Q: The binder covers a patch where helices, strands and loops meet on a bacterial DUF559 domain-containing protein. What holds the two together?

Target: MKPLARQMRREPTAAENRLWQRLKNKQILGYKFRRQHAIDRFIVDFICNQAQLVIEVDGEIHDYTQQQDGIRQEFLESLGLRVIRFRNEEVLEHIDGVVEEIVRYLEQNPTP

Starting minibinder: MREIYEELLEKAKRDSKSLREMYRIARKGKKELEKNPDDPEFRRFYEWFQRRLFEVVMERSEEQ

This is the structural model for those sequences.
């Protein structure tokens, strides 16, 4: 597992950094988020364990790997995680709306 | 019932073959809930199982 742990983290994008400034330090309803966190063989952009919520910030290039995204999505959901996605543009240009959407998910009970 | 699965989950912390079996059980349980969504006892058990499996996976990731 060493090599996987060594390659888990990449430099965050500008959108990831912007969202992190709003998620860090339990700022949103007291929930603790972690960024670029390993879950088995995958790295997720943000996760809140308490809410079982994964947040991904995707650019247009990621759309070309829909099959791989489906496999990853099914795996994360099999662990009871909800996965929500925002485009880079949404985060950079509409951060308050992104945060409001995250709050709505945090206020919902997780579903299996 | 939970005691049997807790023992298997503990084994999965150290044994990859056991972990893969837990993933298989998680997928099958999700499909079972989709077929029979009105079984609250099974739903509570399955939600417990998913949470425990998630904790096992996170523990293994942190130890690596």
């Amino acid at each position: 597992m060493k090599p996987l742990a060594r390659q888990m983290r990449r430099e965050p994008t500008a959108a990831e950094n912007r969202l992190w400034q709003r998620l860090k330090n339990k700022q949103i309803l007291g929930y603790k988020f972690r960024r670029q966190h390993a879950i088995d063989r995958f790295i997720v952009d943000f996760i809140c364990n308490q809410a079982q919520l994964v947040i991904e910030v995707d650019g247009e290039i990621h759309d070309y790997t829909q099959q791989q995204d489906g496999i990853r999505q099914e795996f994360l959901e099999s662990l009871g995680l909800r996965v929500i996605r925002f485009r880079n543009e949404e985060v950079l240009e509409h951060i308050d709306g992104v945060v409001e959407e995250i709050v709505r998910y945090l206020e919902q009970n997780p579903t299996p | 019932m939970r005691e049997i699965y807790e023992e298997l989950l503990e084994k999965a912390k150290r044994d990859s073959k056991s972990l893969r079996e837990m993933y298989r059980i998680a997928r099958k349980g999700k499909k079972e809930l989709e077929k029979n969504p009105d079984d609250p006892e099974f739903r509570r058990f399955y939600e417990w199982f998913q949470r425990r499996l998630f904790e096992v996976v996170m523990e293994r990731s942190e130890e690596q």

A: All structures and binding effects here are computed, and none is an experimental result. The target offers hydrophobic I39, I47, F75, L79 and L81 among polar residues such as R34, D40, N49 and S78. The binder lays its second and third helices across them.

Q: What does the binder mutation Y23F do?

A: It is predicted to bind worse. In the second helix, Y23 lies against the target's D40, F75 and L79 and hydrogen-bonds to D40. Phenylalanine lacks the hydroxyl for that bond, which may explain why the variant has no reliable pose.

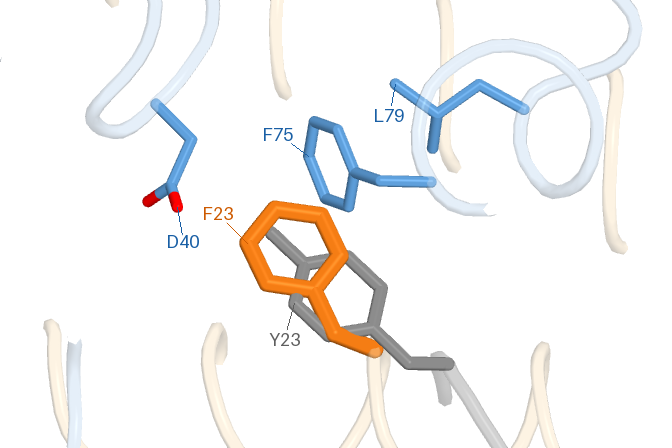
Y23F near target D40, F75 and L79, with the old side chain gray, the new one orange and target residues blue. These views use one predicted model apiece and draw its polar contacts as dashes; some don't hold up in repeat predictions, and the text doesn't count them.

Q: What about R27N, Q50M and V57R together?

A: Predicted binding is much weaker, and the binder's placement is uncertain. R27 only grazes the target, but the binder's Q50, in the third helix, hydrogen-bonds to the backbone of target E77 and S78, which methionine cannot reproduce. V57R also puts a charge beside target I39 and L79. Either could be responsible.

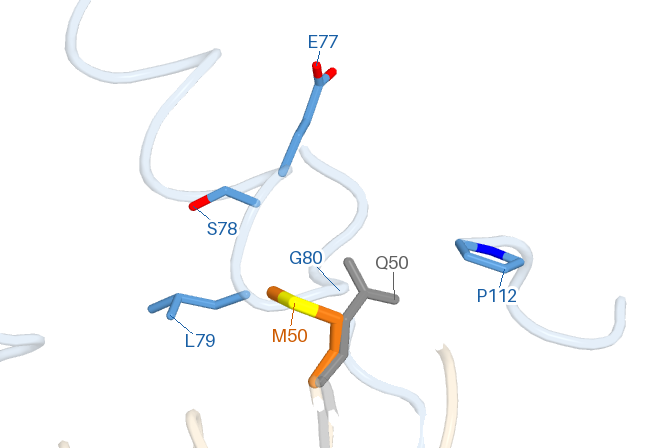
Q50M laid onto the earlier design's pose, near target E77, S78, L79 and G80.

Q: And R27Y alone?

A: It is expected to be a weaker binder. R27 just brushes the target's E74 and S78, and the tyrosine variant has no dependable pose. Such light contacts do not explain the loss.

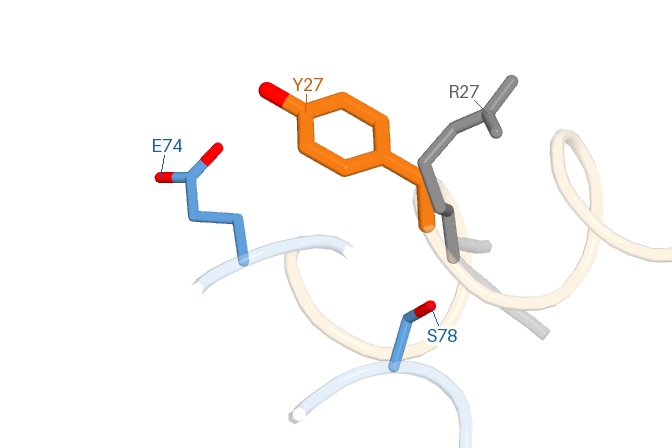
R27Y beside target E74 and S78.

Q: How does R43L fare?

A: Predicted binding is essentially unchanged, so the starting design remains the incumbent, the best so far. Neither side chain at this third-helix position keeps a lasting contact with the target.

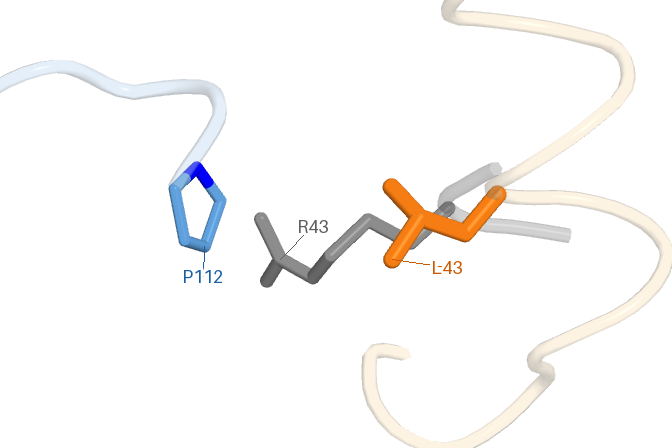
R43L with target P112.

Q: What happens with A26V, E47W and Q50K?

A: The combination is predicted to destabilize the complex greatly, leaving no clear pose. Valine adds bulk where A26 rests against the target's S78, and lysine may not keep the backbone hydrogen bonds of the binder's Q50. E47 has no persistent contact to lose. The effects cannot be separated.

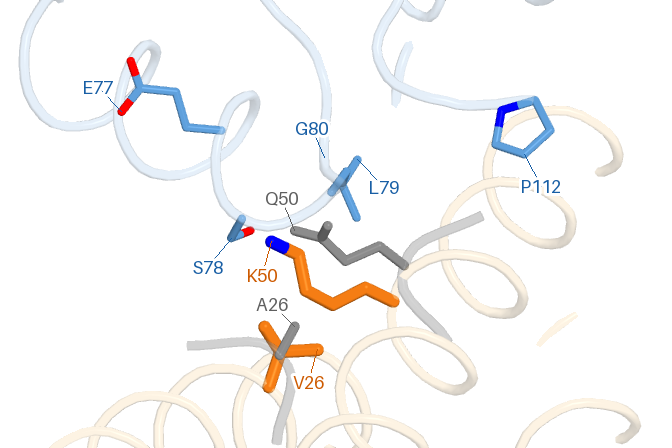
Q50K and A26V near target E77, S78, L79 and G80.

Q: And Y46M, M58Q and S61L?

A: This variant is predicted to bind far worse and cannot be placed with confidence. In the incumbent, Y46 skims target S78, M58 leans on H37, and S61, in the loop after the third helix, hydrogen-bonds to the backbone of target D40. Losing the serine hydroxyl or making position 58 polar could each contribute.

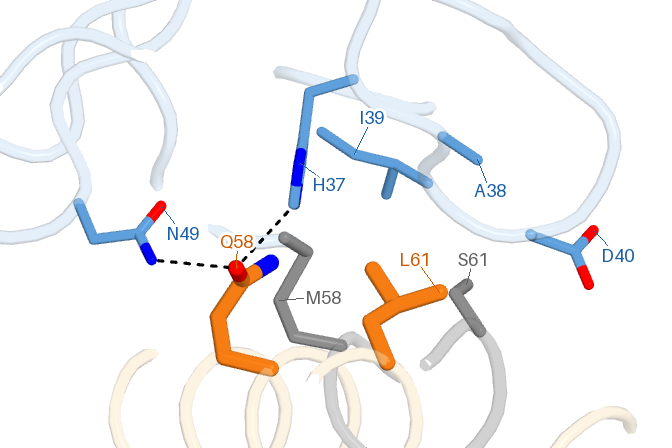
M58Q and S61L near target H37, A38, I39 and D40.

Q: What does E62D change?

A: Predicted binding stays about level, and the incumbent stands. The shorter acid still forms a salt bridge from the binder's loop to target R34, although A26 loses touch with target S78.

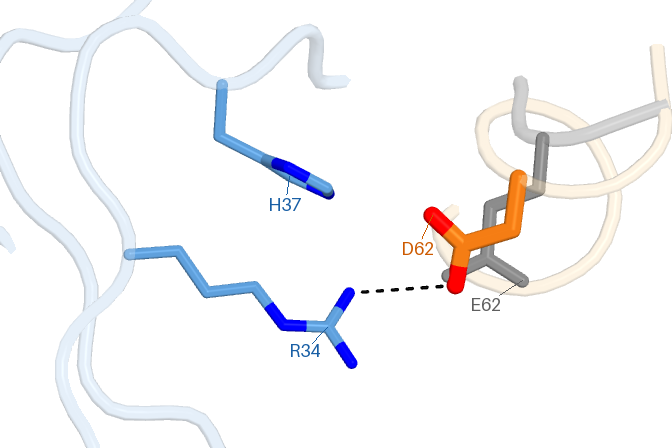
E62D beside target R34 and H37.

Q: What about F54L, E55N and M58F?

A: This variant is expected to be a much stronger binder and becomes the incumbent. All three positions are in the third helix. Where M58 meets only the target's H37, F58 spreads across R34, H37, I39, I47 and N49. L54 keeps target N49 and L81 but gives up I47 and L79, while N55 adds a hydrogen bond to N49. The binder's R51 also engages, bonding to the backbone of target N49 and Q50. Perhaps the smaller leucine makes room for the new ring, but no mutation can be credited alone.

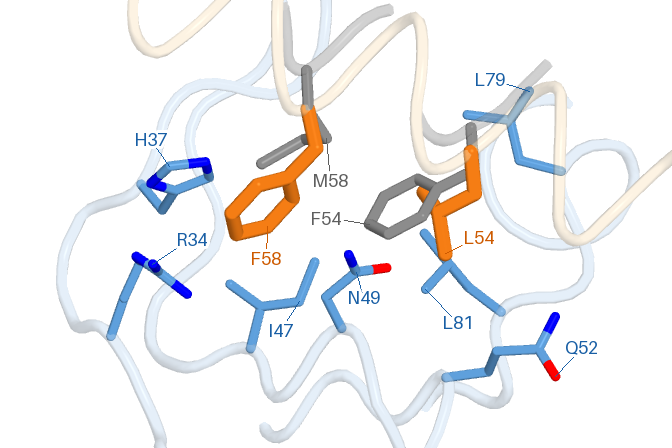
M58F and F54L among target R34, H37, I47, N49 and L81.

Q: What does R51S do to this incumbent?

A: Predicted binding is far weaker. R51 hydrogen-bonds to the backbone of target N49 and Q50 and to the side chains of N49 and Q52. Serine, probably too short to reach, holds none of these. The binder also loses Y23's bond to target D40 and F58's contact with I39.

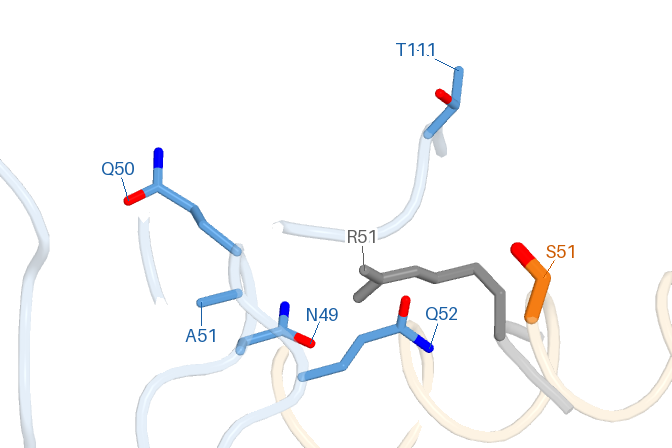
R51S near target N49, Q50 and Q52.

Q: And Q50S, N55Y and F58L?

A: Together they are predicted to destabilize the complex. S50 still touches target L79 but drops the backbone bond to S78. Y55 loses the hydrogen bond to target N49, and L58 retains only N49 from the ring's broad footprint. New contacts from the binder's V57 and S61 apparently do not compensate.

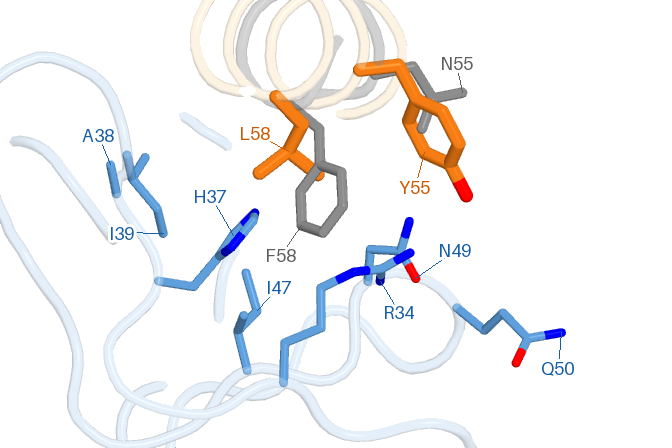
F58L and N55Y near target R34, H37, I47 and N49.

Q: How do A26R, F58N and S61V fare?

A: The variant is expected to be a far weaker binder, with no trustworthy pose. Arginine may crowd target S78, asparagine trades the ring at 58 for a small polar group, and valine lacks the hydroxyl of S61, which now bonds to the backbone of target A38. Their shares are unknown.

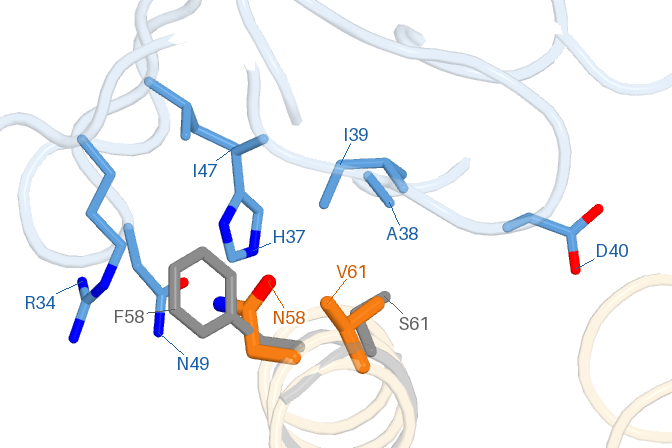
F58N and S61V laid onto the earlier design's pose, near target H37, A38, I39 and I47.

Q: What about V57I?

A: It is predicted to bind better and takes over as the incumbent. V57 touches target I39, while isoleucine, one carbon larger, also reaches L79, plausibly filling the hydrophobic space between them. The binder's K30 regains a salt bridge with target E77. Meanwhile Y23's bond to target D40, R51's bond to the backbone of target Q50 and F58's contact with I39 disappear.

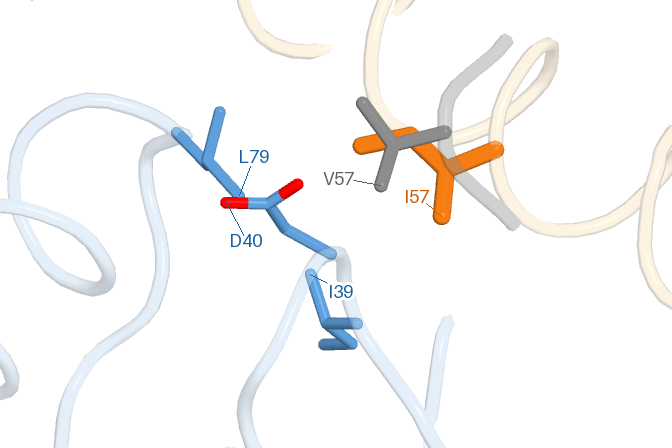
V57I beside target I39, D40 and L79.

Q: What does Y23F do in this setting?

A: Predicted binding hardly moves, and the incumbent stays. Both rings lie against target D40, F75 and L79. Unlike in the starting design, the tyrosine has no hydrogen bond to lose, which probably explains the different outcome.

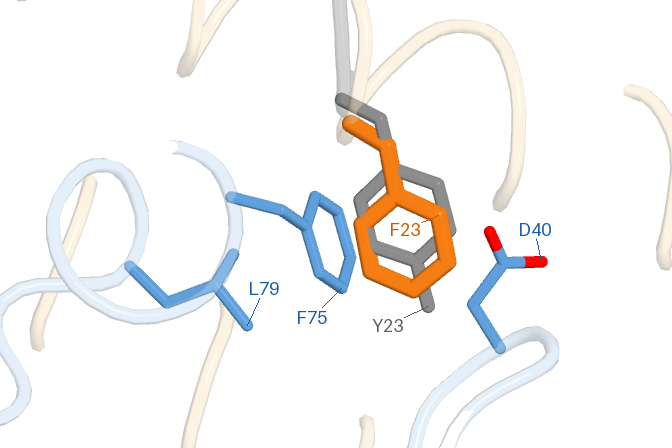
F23 replacing Y23 beside target D40, F75 and L79.

Q: And A26I?

A: It is predicted to destabilize the complex severely. Alanine sits against target S78, whereas isoleucine makes only glancing contact with S78 and L79. K30 loses its salt bridge to target E77, and I57 loses I39. The branched side chain may prop the helix away from the surface.

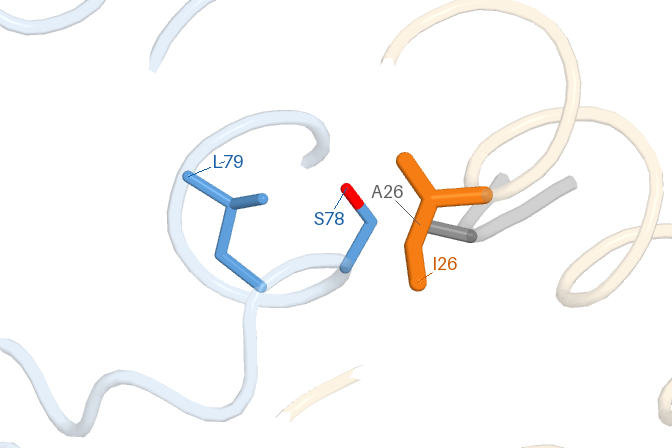
A26I beside target S78 and L79.

Q: What about Y23L, R51T and F58Q?

A: Predicted binding is much weaker, and the pose is unresolved. The variant removes the ring over target F75 and L79, the arginine bonded to N49, and the ring over H37 and I47. The earlier R51S result suggests that losing arginine could suffice, though all may contribute.

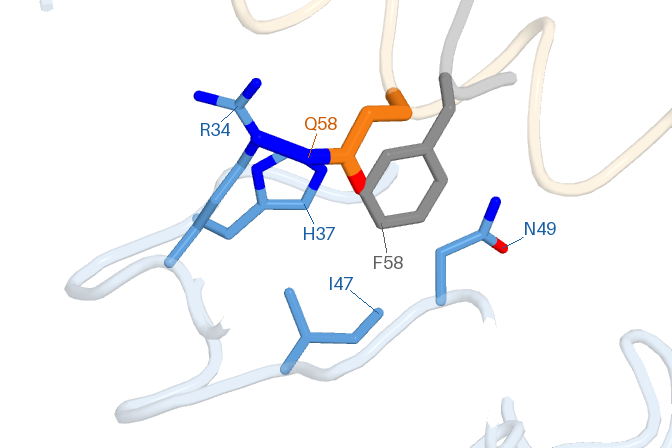
F58Q near target R34, H37, I47 and N49.

Q: And L54H?

A: It is predicted to bind far worse, with no convincing placement. L54 nestles against target N49, Q52 and L81. Since the starting design accommodates phenylalanine here, histidine's polarity may matter more than its ring.

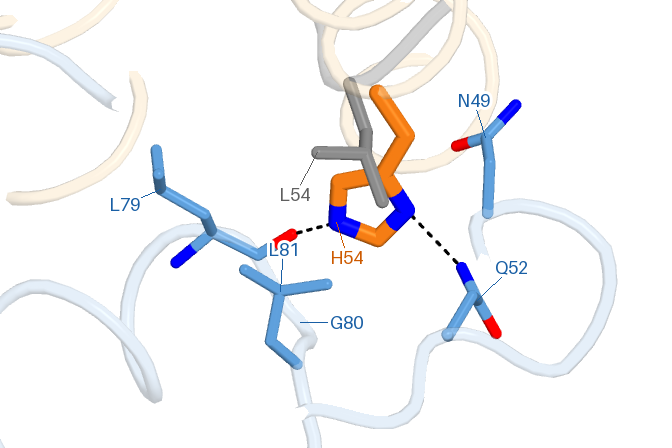
L54H near target N49, Q52 and L81.

Q: Which design is best overall?

A: The one carrying F54L, E55N, V57I and M58F. It is predicted to bind far better than the start, with a confidently modelled interface.

Final sequence: MREIYEELLEKAKRDSKSLREMYRIARKGKKELEKNPDDPEFRRFYEWFQRRLLNVIFERSEEQ

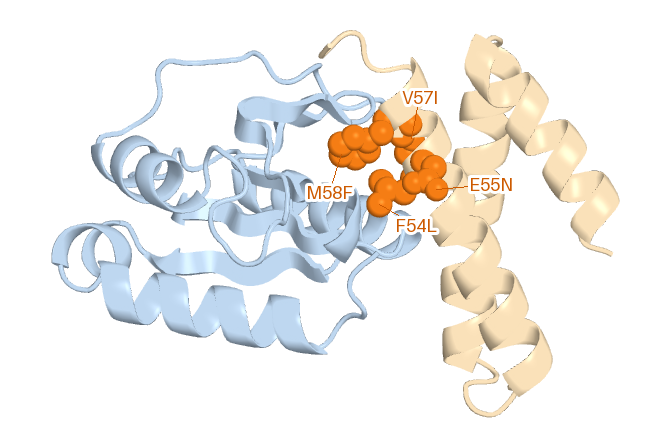
The final complex, with the target pale blue, the binder pale orange and side chains that differ from the start as orange spheres.

Q: What does this target want from a binder?

A: The predictions favor a hydrophobic face on the third helix: L53 on target L79, L54 on L81, I57 between I39 and L79, and F58 over H37 and I47. Beside it, they favor the long hydrogen-bond donor R51 at target N49. The best design also bonds N55 to target N49, and its Y46 and Q50 to the backbone of S78, though these positions change only in combinations. On the second helix, it has a ring at 23 over target F75 and L79, a small alanine at 26, and K30 paired with target E77.

The predictions disfavor bulk at 26, a short side chain at 51 and histidine at 54. Every variant replacing F58 also fares worse, though always with other mutations present.